User: The target is a sensor domain-containing protein from Mycobacterium, and the binder is a nanobody. Residues are numbered sequentially along each chain.
Target sequence: MRRIANDEELTARAGADLRRPPPGDVKAPGPCRAVGISDLTFVGGWSTFRSAGYSRVSDDIAPSGIAPFGSVSQAVAVYPNWHAAHQALDQLESLLTACLALNDPKYAFSLDHHDSPTLRIAAQGWMHLYRVQNSVMISVGVVGVEPTERIATAVLQTVTDRIE
Starting nanobody: QVQLVESGGGLVQSGDSLRLSCTASGRIFRFTDLGWYRQAPGKRRELVADITTSGYTEYADSVKGRFTISRDNTKDTVYLQMNSLKPEDTAVYYCNAYNPFFGFDYWGKGTQVTVSS

Predicted complex (target, then binder):
């Protein structure tokens, strides 16, 4: 996925195309390891996992001299059925809620539902969206891209549309 | 790709000071926790100091009061000021930029610090 918004081109990020969820922040307090894309984000029971990541690459230097960094991360996990995928999303929400209750300054984010059934976490400059479509749990994370929510939502919709 | 480059290492005498610098390509430091790690021959890599995006610092007990970490996000640079160096500080020092929320875990190639007695 090379374009996300109508004015920005991102290229594939090396090492982001994974077939298994990564461990995430192994130093995180227990449930906080579920933030982002990790083996705690996508709790067990899936049969197929894929991820991808894209980052801004700048060829030209404006008078300011430095192109800003931006990145999109996305992942899908296929569960046995719709019910299993929704259970995984419910479990993720429980873990994220437990993480917030720890009041760890590194894990200070908002948690809410965006146009149910989408789970959203966000802080200044970044956002993750999680959704179930059929038997597939989807995550989309964005950082350093503007406007943050519009781009995250557009990527999520693009991934959702590819799921039959 | 993002690259981290350390500089400022060298050979010094016990009691001397050194300042290490680490610079990143791209403007990623404002989105990452930054750290200095070191590895002496035959030993595991260990945390020396880190600094969060919000500015909170943490130090290994062996360097508290002697080393200071700081960051300058406008230059995409992290520093380690090392005072009162001891022979046991001899190691390769590595810079790390870390944000697992998005899979960022970048390491430099390291810079050698050697402290003679």
């Amino acid at each position: 996925m090379r374009r996300i918004a109508n004015d920005e081109e991102l290229t594939a990020r090396a090492g982001a195309d994974l077939r298994r969820p990564p461990p995430g922040d192994v130093k995180a307090p227990g449930p906080c390891r579920a933030v982002g894309i990790s083996d705690l984000t996508f709790v067990g029971g899936w049969s197929t996992f894929r991820s991808a990541g894209y980052s801004r690459v700048s060829d030209d230097i404006a008078p300011s001299g430095i192109a800003p960094f931006g990145s999109v991360s996305q992942a899908v996990a296929v569960y046995p059925n719709w019910h299993a995928a929704h259970q995984a999303l419910d479990q993720l929400e429980s873990l994220l809620t437990a993480c917030l209750a720890l009041n760890d300054p590194k894990y200070a984010f908002s948690l809410d539902h965006h146009d149910s059934p989408t789970l959203r976490i966000a802080a200044q400059g970044w956002m993750h969206l999680y959704r179930v479509q059929n038997s597939v749990m989807i995550s989309v994370g964005v950082v350093g891209v503007e406007p943050t929510e519009r781009i995250a939502t557009a990527v999520l919709q693009t991934v959702t549309d590819r799921i039959e | 790709q993002v690259q981290l480059v350390e500089s400022g290492g060298g050979l010094v005498q016990s009691g001397d000071s050194l300042r290490l610098s680490c610079t990143a390509s791209g403007r990623i430091f404002r989105f990452t926790d930054l750290g200095w790690y070191r590895q002496a021959p035959g030993k595991r890599r260990e945390l020396v100091a880190d600094i969060t995006t919000s500015g909170y610092t943490e130090y290994a007990d062996s360097v508290k009061g002697r080393f200071t970490i700081s960051r300058d996000n406008t230059k995409d640079t992290v520093y380690l000021q090392m005072n009162s160096l001891k022979p046991e500080d001899t190691a390769v020092y590595y810079c790390n930029a870390y944000n697992p929320f998005f899979g960022f875990d970048y390491w430099g190639k390291g810079t050698q610090v050697t402290v003679s007695s």
The structures here are computed models, and whether an edit helps, hurts or leaves binding unchanged was also judged by computation, not measured. Round 1 makes two edits in CDR1, the first binding loop: Arg27Tyr and Phe31Asp. How does the pair fare against the starting design?

Model: The pair is predicted to impair binding, so the starting design remains the current lead. In that lead, binder Arg27 rests against target Ile66, while binder Phe31 touches target Phe69, Val143 and Gly144. With both edits in place, the model can't settle where either new side chain goes. A charged Asp probably suits the greasy surface of Phe69 and Val143 poorly, but the two edits came together, so neither can be blamed alone.

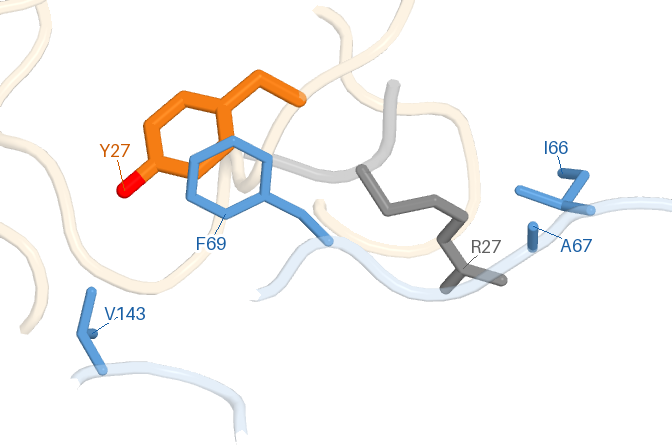
Arg27Tyr in the binder, laid onto the earlier design's pose, near target Ile66, Ala67, Phe69 and Val143; the old side chain is gray, the new one orange and the target's residues blue. In every panel, a dashed line is a polar contact in that particular model; some don't hold up in repeat predictions, and the text doesn't count them.

User: Round 2 moves to CDR3, the third binding loop, with Phe101Tyr. That adds one hydroxyl to the ring. What does it do?

Model: By the model, the edited design is less likely to bind, and the current lead stands. Phe101 lies against target Val35, Tyr107 and Trp126, and its backbone hydrogen-bonds to His128. Tyr101 has no reliable modelled position. A likely reason is that the added polar group is unwelcome in this mostly nonpolar contact.

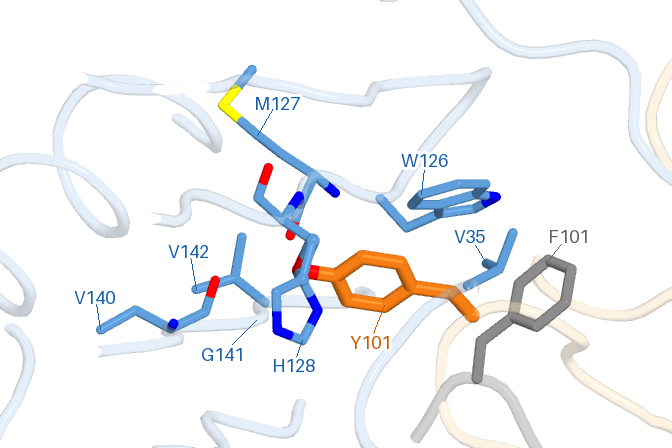
Phe101Tyr in the binder, with target Val35, Trp126, Met127, His128, Val140, Gly141 and Val142.

User: Round 3 has two CDR3 edits, Pro100Leu and Phe104Leu. Both new residues are nonpolar. Is that enough?

Model: No, the pair is expected to hurt, and the current lead is unchanged. Pro100 touches target Gly24 and Asp25; Phe104 reaches Arg13, Phe69, Ser71 and Val143. Neither leucine is placed with confidence. Losing the rigid proline or the broad aromatic ring could each matter, and this round can't separate them.

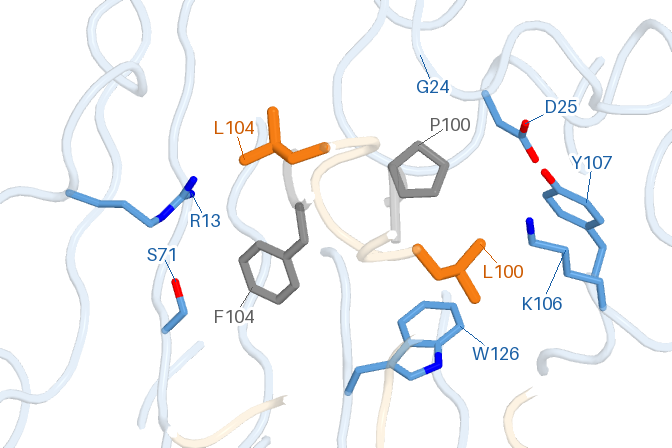
Pro100Leu and Phe104Leu in the binder, laid onto the earlier design's pose, near target Arg13, Gly24, Asp25, Ser71, Lys106, Tyr107 and Trp126.

User: Round 4 is Tyr98Trp, also in CDR3, swapping one aromatic side chain for a larger one. What follows?

Model: This edit is predicted to strengthen binding, and it becomes the current lead. Tyr98 only grazes target Gly24, Asp25 and Val26, whereas Trp98 makes firmer contact with Gly24 and Asp25. The simplest inference is that the larger ring system covers more of the target's surface.

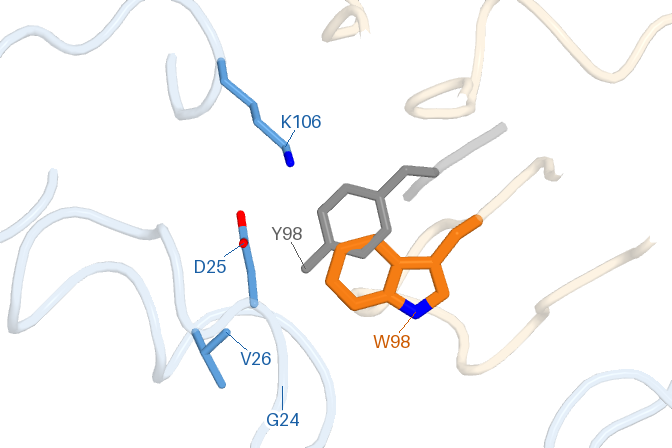
Tyr98Trp in the binder, with target Gly24, Asp25, Val26 and Lys106.

User: Round 5 tries Arg27Tyr by itself on that lead. What happens without the Phe31 edit?

Model: It is predicted to weaken binding greatly, so Trp98 is kept and Arg27 stays. Arg27 leans on target Ile66, and its backbone shares a hydrogen bond with the backbone of Ala67. Tyr27 has no dependable pose. The contacts don't fully explain so large a drop, though tyrosine lacks arginine's charge and long, flexible chain.

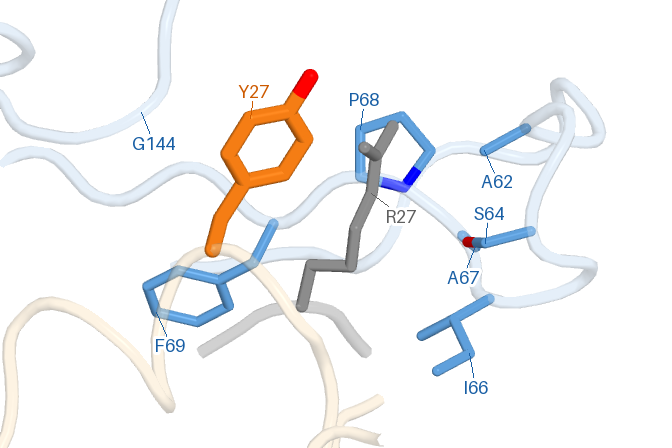
Arg27Tyr in the binder, laid onto the earlier design's pose, near target Ala62, Ser64, Ile66, Ala67, Pro68, Phe69 and Gly144.

User: Round 6 combines Phe31Tyr in CDR1 with Phe104His in CDR3. Do these more polar rings serve?

Model: The double edit is much less likely to bind, by the model, and is dropped. Phe31 sits on target Phe69, Val143 and Gly144, and Phe104 on Phe69 and Ser71. Neither replacement is confidently placed. Added polarity beside Phe69 is a plausible cause, but the share owed to each edit is unknown.

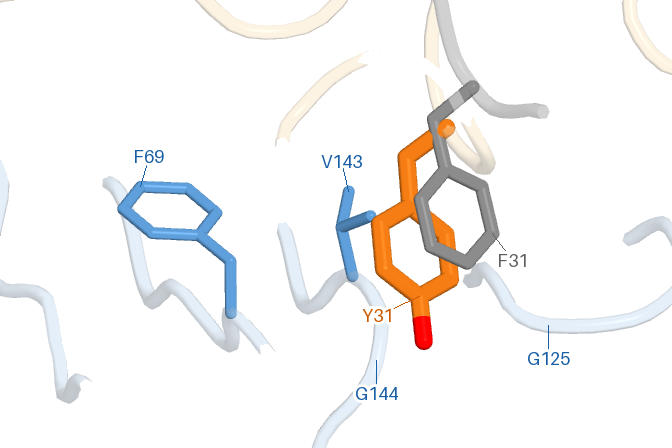
Phe31Tyr in the binder, with target Phe69, Gly125, Val143 and Gly144.

User: Round 7 is Asp33Val in CDR1. Asp33 forms a salt bridge with target Lys106, but it also lies near target Asp25, which carries the same charge. What does losing the acid do?

Model: The edit is predicted to boost binding by a large margin, and Val33 joins Trp98 in the current lead. Val33 itself hardly meets Lys106, but the whole pose shifts, and binder Asp50 now forms a salt bridge with that lysine. Gly26 gains a backbone hydrogen bond with Phe69, and Thr52 meets Pro105. In exchange, Arg27 loses its bond to Ala67, Phe31 its contact with Gly144, and Trp98 its contact with Asp25. Relief from the repulsion by Asp25 may be what pays for this.

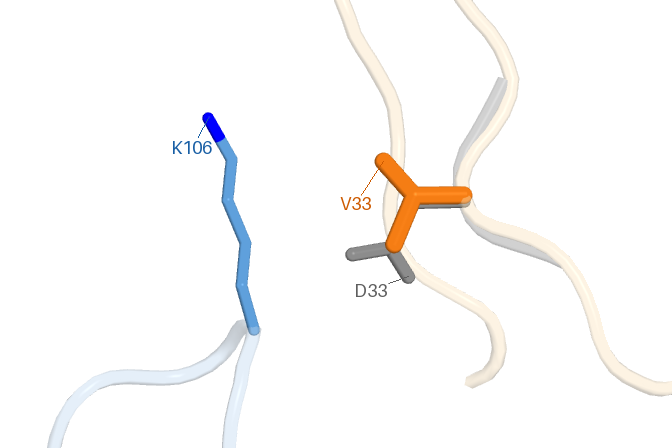
Asp33Val in the binder, with the old binder laid onto the new pose, near target Lys106.

User: Round 8 is Asn99Gly in CDR3, which removes a side chain that only brushes target Trp126. Does it matter?

Model: Yes, it is expected to hurt badly, and the current lead keeps Asn99. Such a faint contact doesn't account for the size of the drop. Glycine is more flexible, so it may loosen the loop that carries the neighbouring phenylalanines.

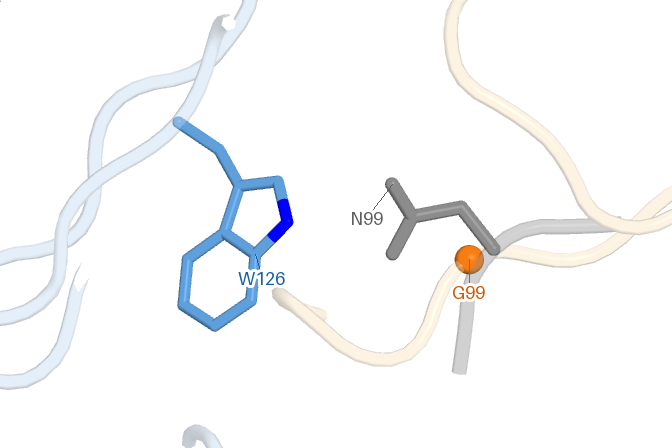
Asn99Gly in the binder, with target Trp126.

User: Round 9 is Phe29Leu in CDR1, at a position with no steady target contact. Is it neutral?

Model: Far from it: binding is predicted to diminish sharply, and Phe29 stays. Residue 29 has no steady contact before or after. Elsewhere, Arg30 gains a salt bridge with target Glu146 and Phe31 regains Gly144, while Phe104 loses Val143. Those changes don't explain the result; perhaps the phenyl ring supports the binder's own loop.

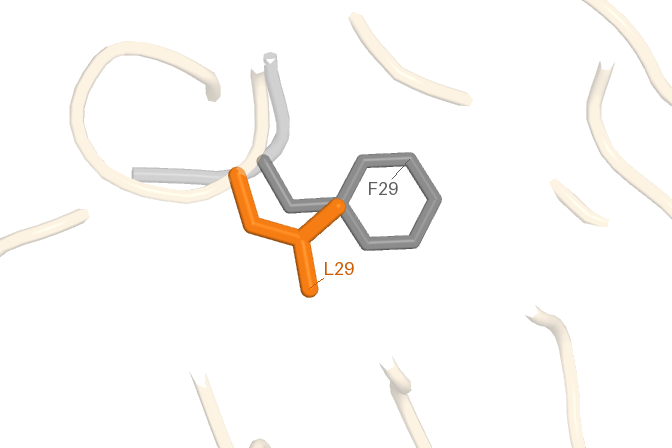
Phe29Leu in the binder; no target residue is close enough to be drawn.

User: Round 10 pairs Ser54Thr in CDR2, the second binding loop, with Phe104Leu in CDR3. How do they do together?

Model: Together they are predicted to improve binding, and both enter the current lead. Residue 54 has no steady target contact either way. Leu104 keeps the contact with Phe69 but gives up Val143. Arg30 now pairs with Glu146, and Phe31 touches Gly144, yet both gains also appeared in the failed Phe29Leu round, so they can't be the whole story. Leucine at least stays nonpolar beside Phe69. Which edit helps remains open.

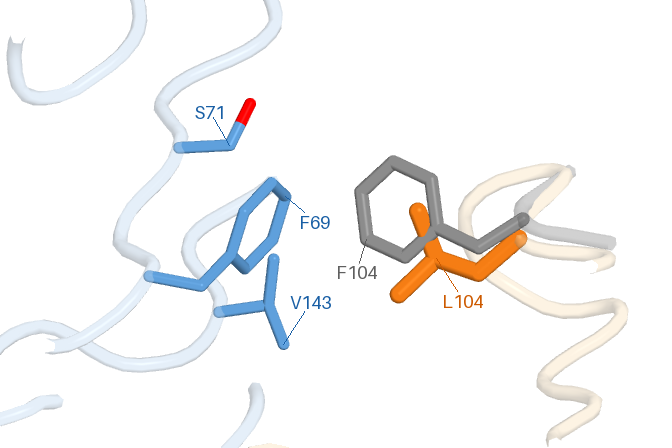
Phe104Leu in the binder, with target Phe69, Ser71 and Val143.

User: Round 11 joins Gly26Ile in CDR1 to Trp98Ala in CDR3. What is the effect?

Model: The pair is predicted to impair binding, so neither is kept. Ile26 touches Ala67 and Phe69 but loses the backbone hydrogen bond with Phe69. Trp98, which in the lead lies on Lys106 and Tyr107, becomes an alanine with no steady contact. New backbone bonds from Ser25 and Arg27 to Ala67 evidently don't compensate. Losing the large aromatic surface is a reasonable suspect, though not an isolated one.

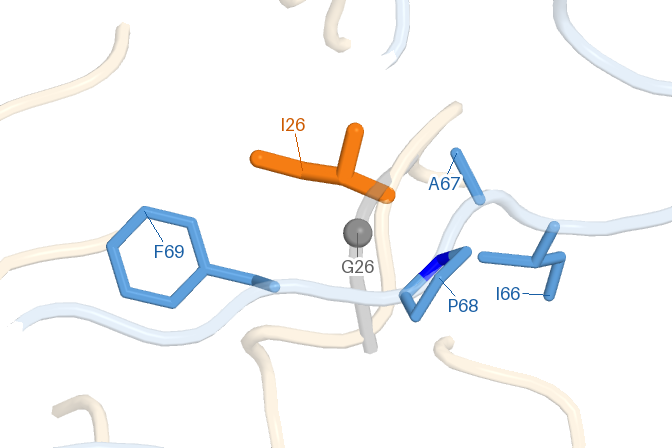
Gly26Ile in the binder, with target Ile66, Ala67, Pro68 and Phe69.

User: Round 12 is Phe102Tyr in CDR3, again a single added hydroxyl. Does this position accept it?

Model: The model makes this design much less likely to bind, and Phe102 is retained. That ring lies on target Trp126, His128, Gly141, Val142 and Val143, and Tyr102 finds no trustworthy position there. As at 101, a polar group probably fits poorly against a largely nonpolar surface.

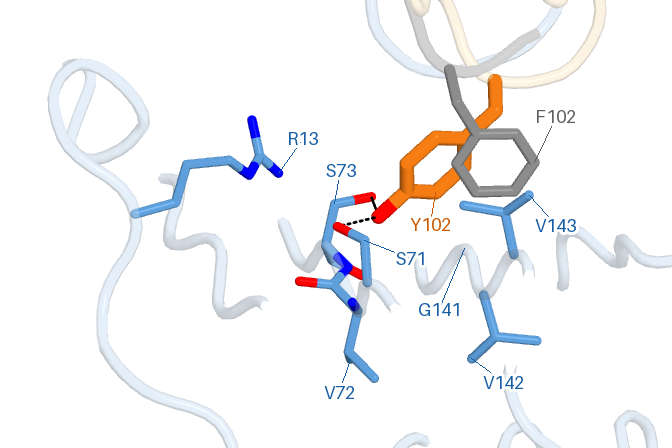
Phe102Tyr in the binder, with target Arg13, Ser71, Val72, Ser73, Gly141, Val142 and Val143.

User: Round 13 is Thr53Pro in CDR2. What changes?

Model: Predicted binding is essentially unchanged, and the current lead keeps Thr53. Neither residue has a steady target contact, which fits the flat result.

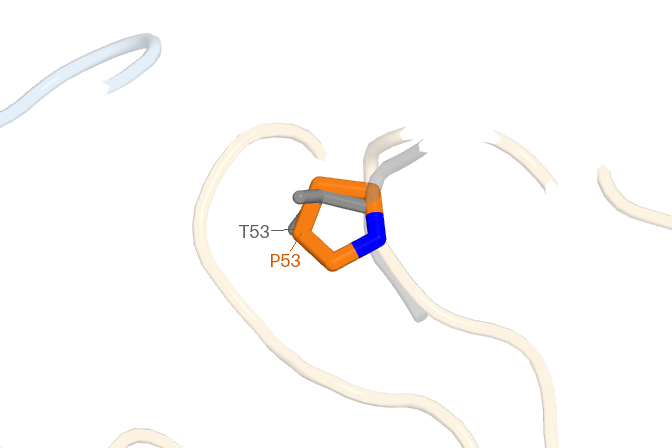
Thr53Pro in the binder; no target residue is close enough to be drawn.

User: Round 14 combines Phe31Met in CDR1 with Leu104Gln in CDR3. Can these stand in?

Model: They are predicted to weaken binding severely, and both are rejected. Phe31 covers Phe69, Val143 and Gly144, and Leu104 touches Phe69; neither substitute is placed with confidence. Methionine lacks a ring and glutamine is polar, so either could be at fault.

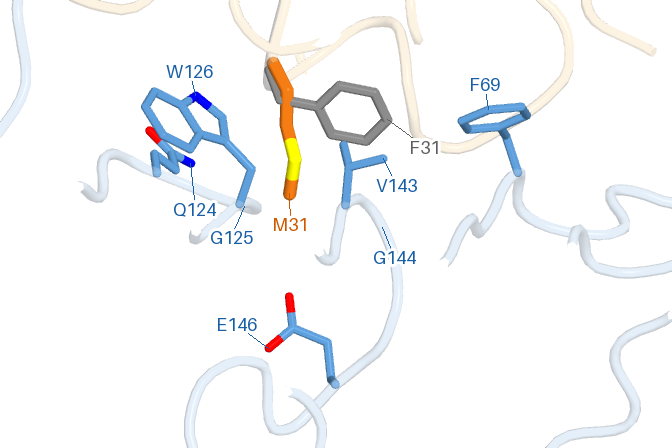
Phe31Met in the binder, laid onto the earlier design's pose, near target Phe69, Gln124, Gly125, Trp126, Val143, Gly144 and Glu146.

User: Round 15 is Phe101Leu, which stays nonpolar but gives up the ring. Is that acceptable?

Model: It is expected to hurt a great deal, and Phe101 stays. Leu101 still meets Val35 and Trp126 but loses Tyr107, Phe109 and the backbone hydrogen bond to His128. New contacts from Val33 to Lys106 and Pro100 to Asp25 don't make up for that. The smaller, ringless side chain probably fills the site less well.

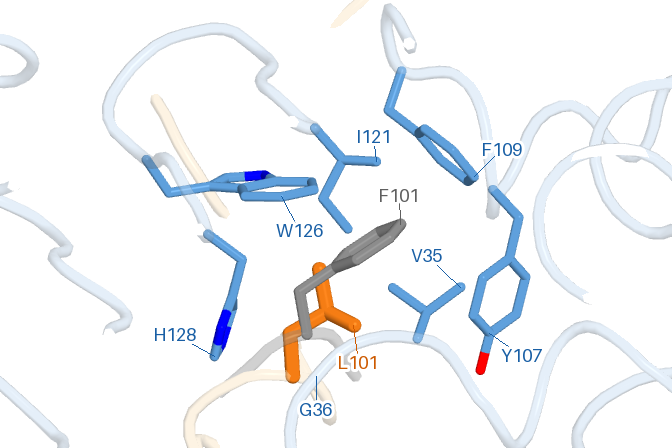
Phe101Leu in the binder, with target Val35, Gly36, Tyr107, Phe109, Ile121, Trp126 and His128.

User: Which design is best overall, then?

Model: It is the one carrying Asp33Val, Ser54Thr, Tyr98Trp and Phe104Leu, predicted to bind far better than the starting nanobody.
Best design: QVQLVESGGGLVQSGDSLRLSCTASGRIFRFTVLGWYRQAPGKRRELVADITTTGYTEYADSVKGRFTISRDNTKDTVYLQMNSLKPEDTAVYYCNAWNPFFGLDYWGKGTQVTVSS

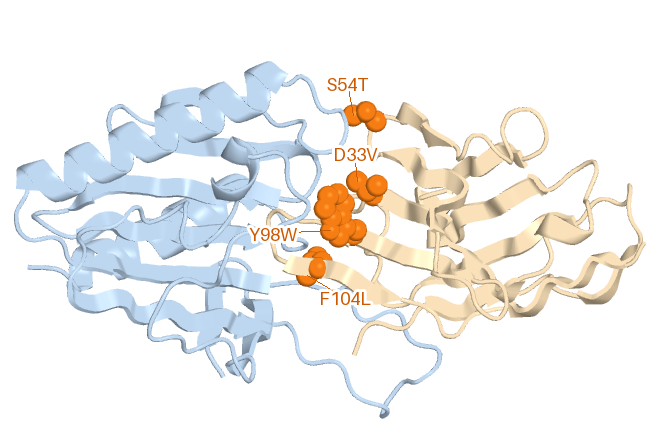
The whole final complex, target pale blue and binder pale orange, with the side chains that differ from the start as orange spheres.

User: What does this target want from a binder?

Model: The predictions favor a nonpolar, aromatic core. Position 101 calls for phenylalanine: both an added hydroxyl and a ringless leucine fail there. Position 102 also favors phenylalanine over tyrosine. Position 31 seems to want the same, though its Asp, Tyr and Met versions were always tested alongside another edit.

At 98, a large aromatic is favored, with tryptophan ahead of tyrosine. At 104, leucine is acceptable in the final setting, while the histidine and glutamine pairs failed, so a nonpolar side chain looks safer.

Around Lys106, acids are useful when well placed: Asp50 and Glu58 both pair with it in the final model. An acid at 33, close to Asp25, is best avoided, and valine is favored there. Arg27 is worth keeping, as are Asn99 and Phe29, even though the last two have little or no target contact. Position 53 tolerates change.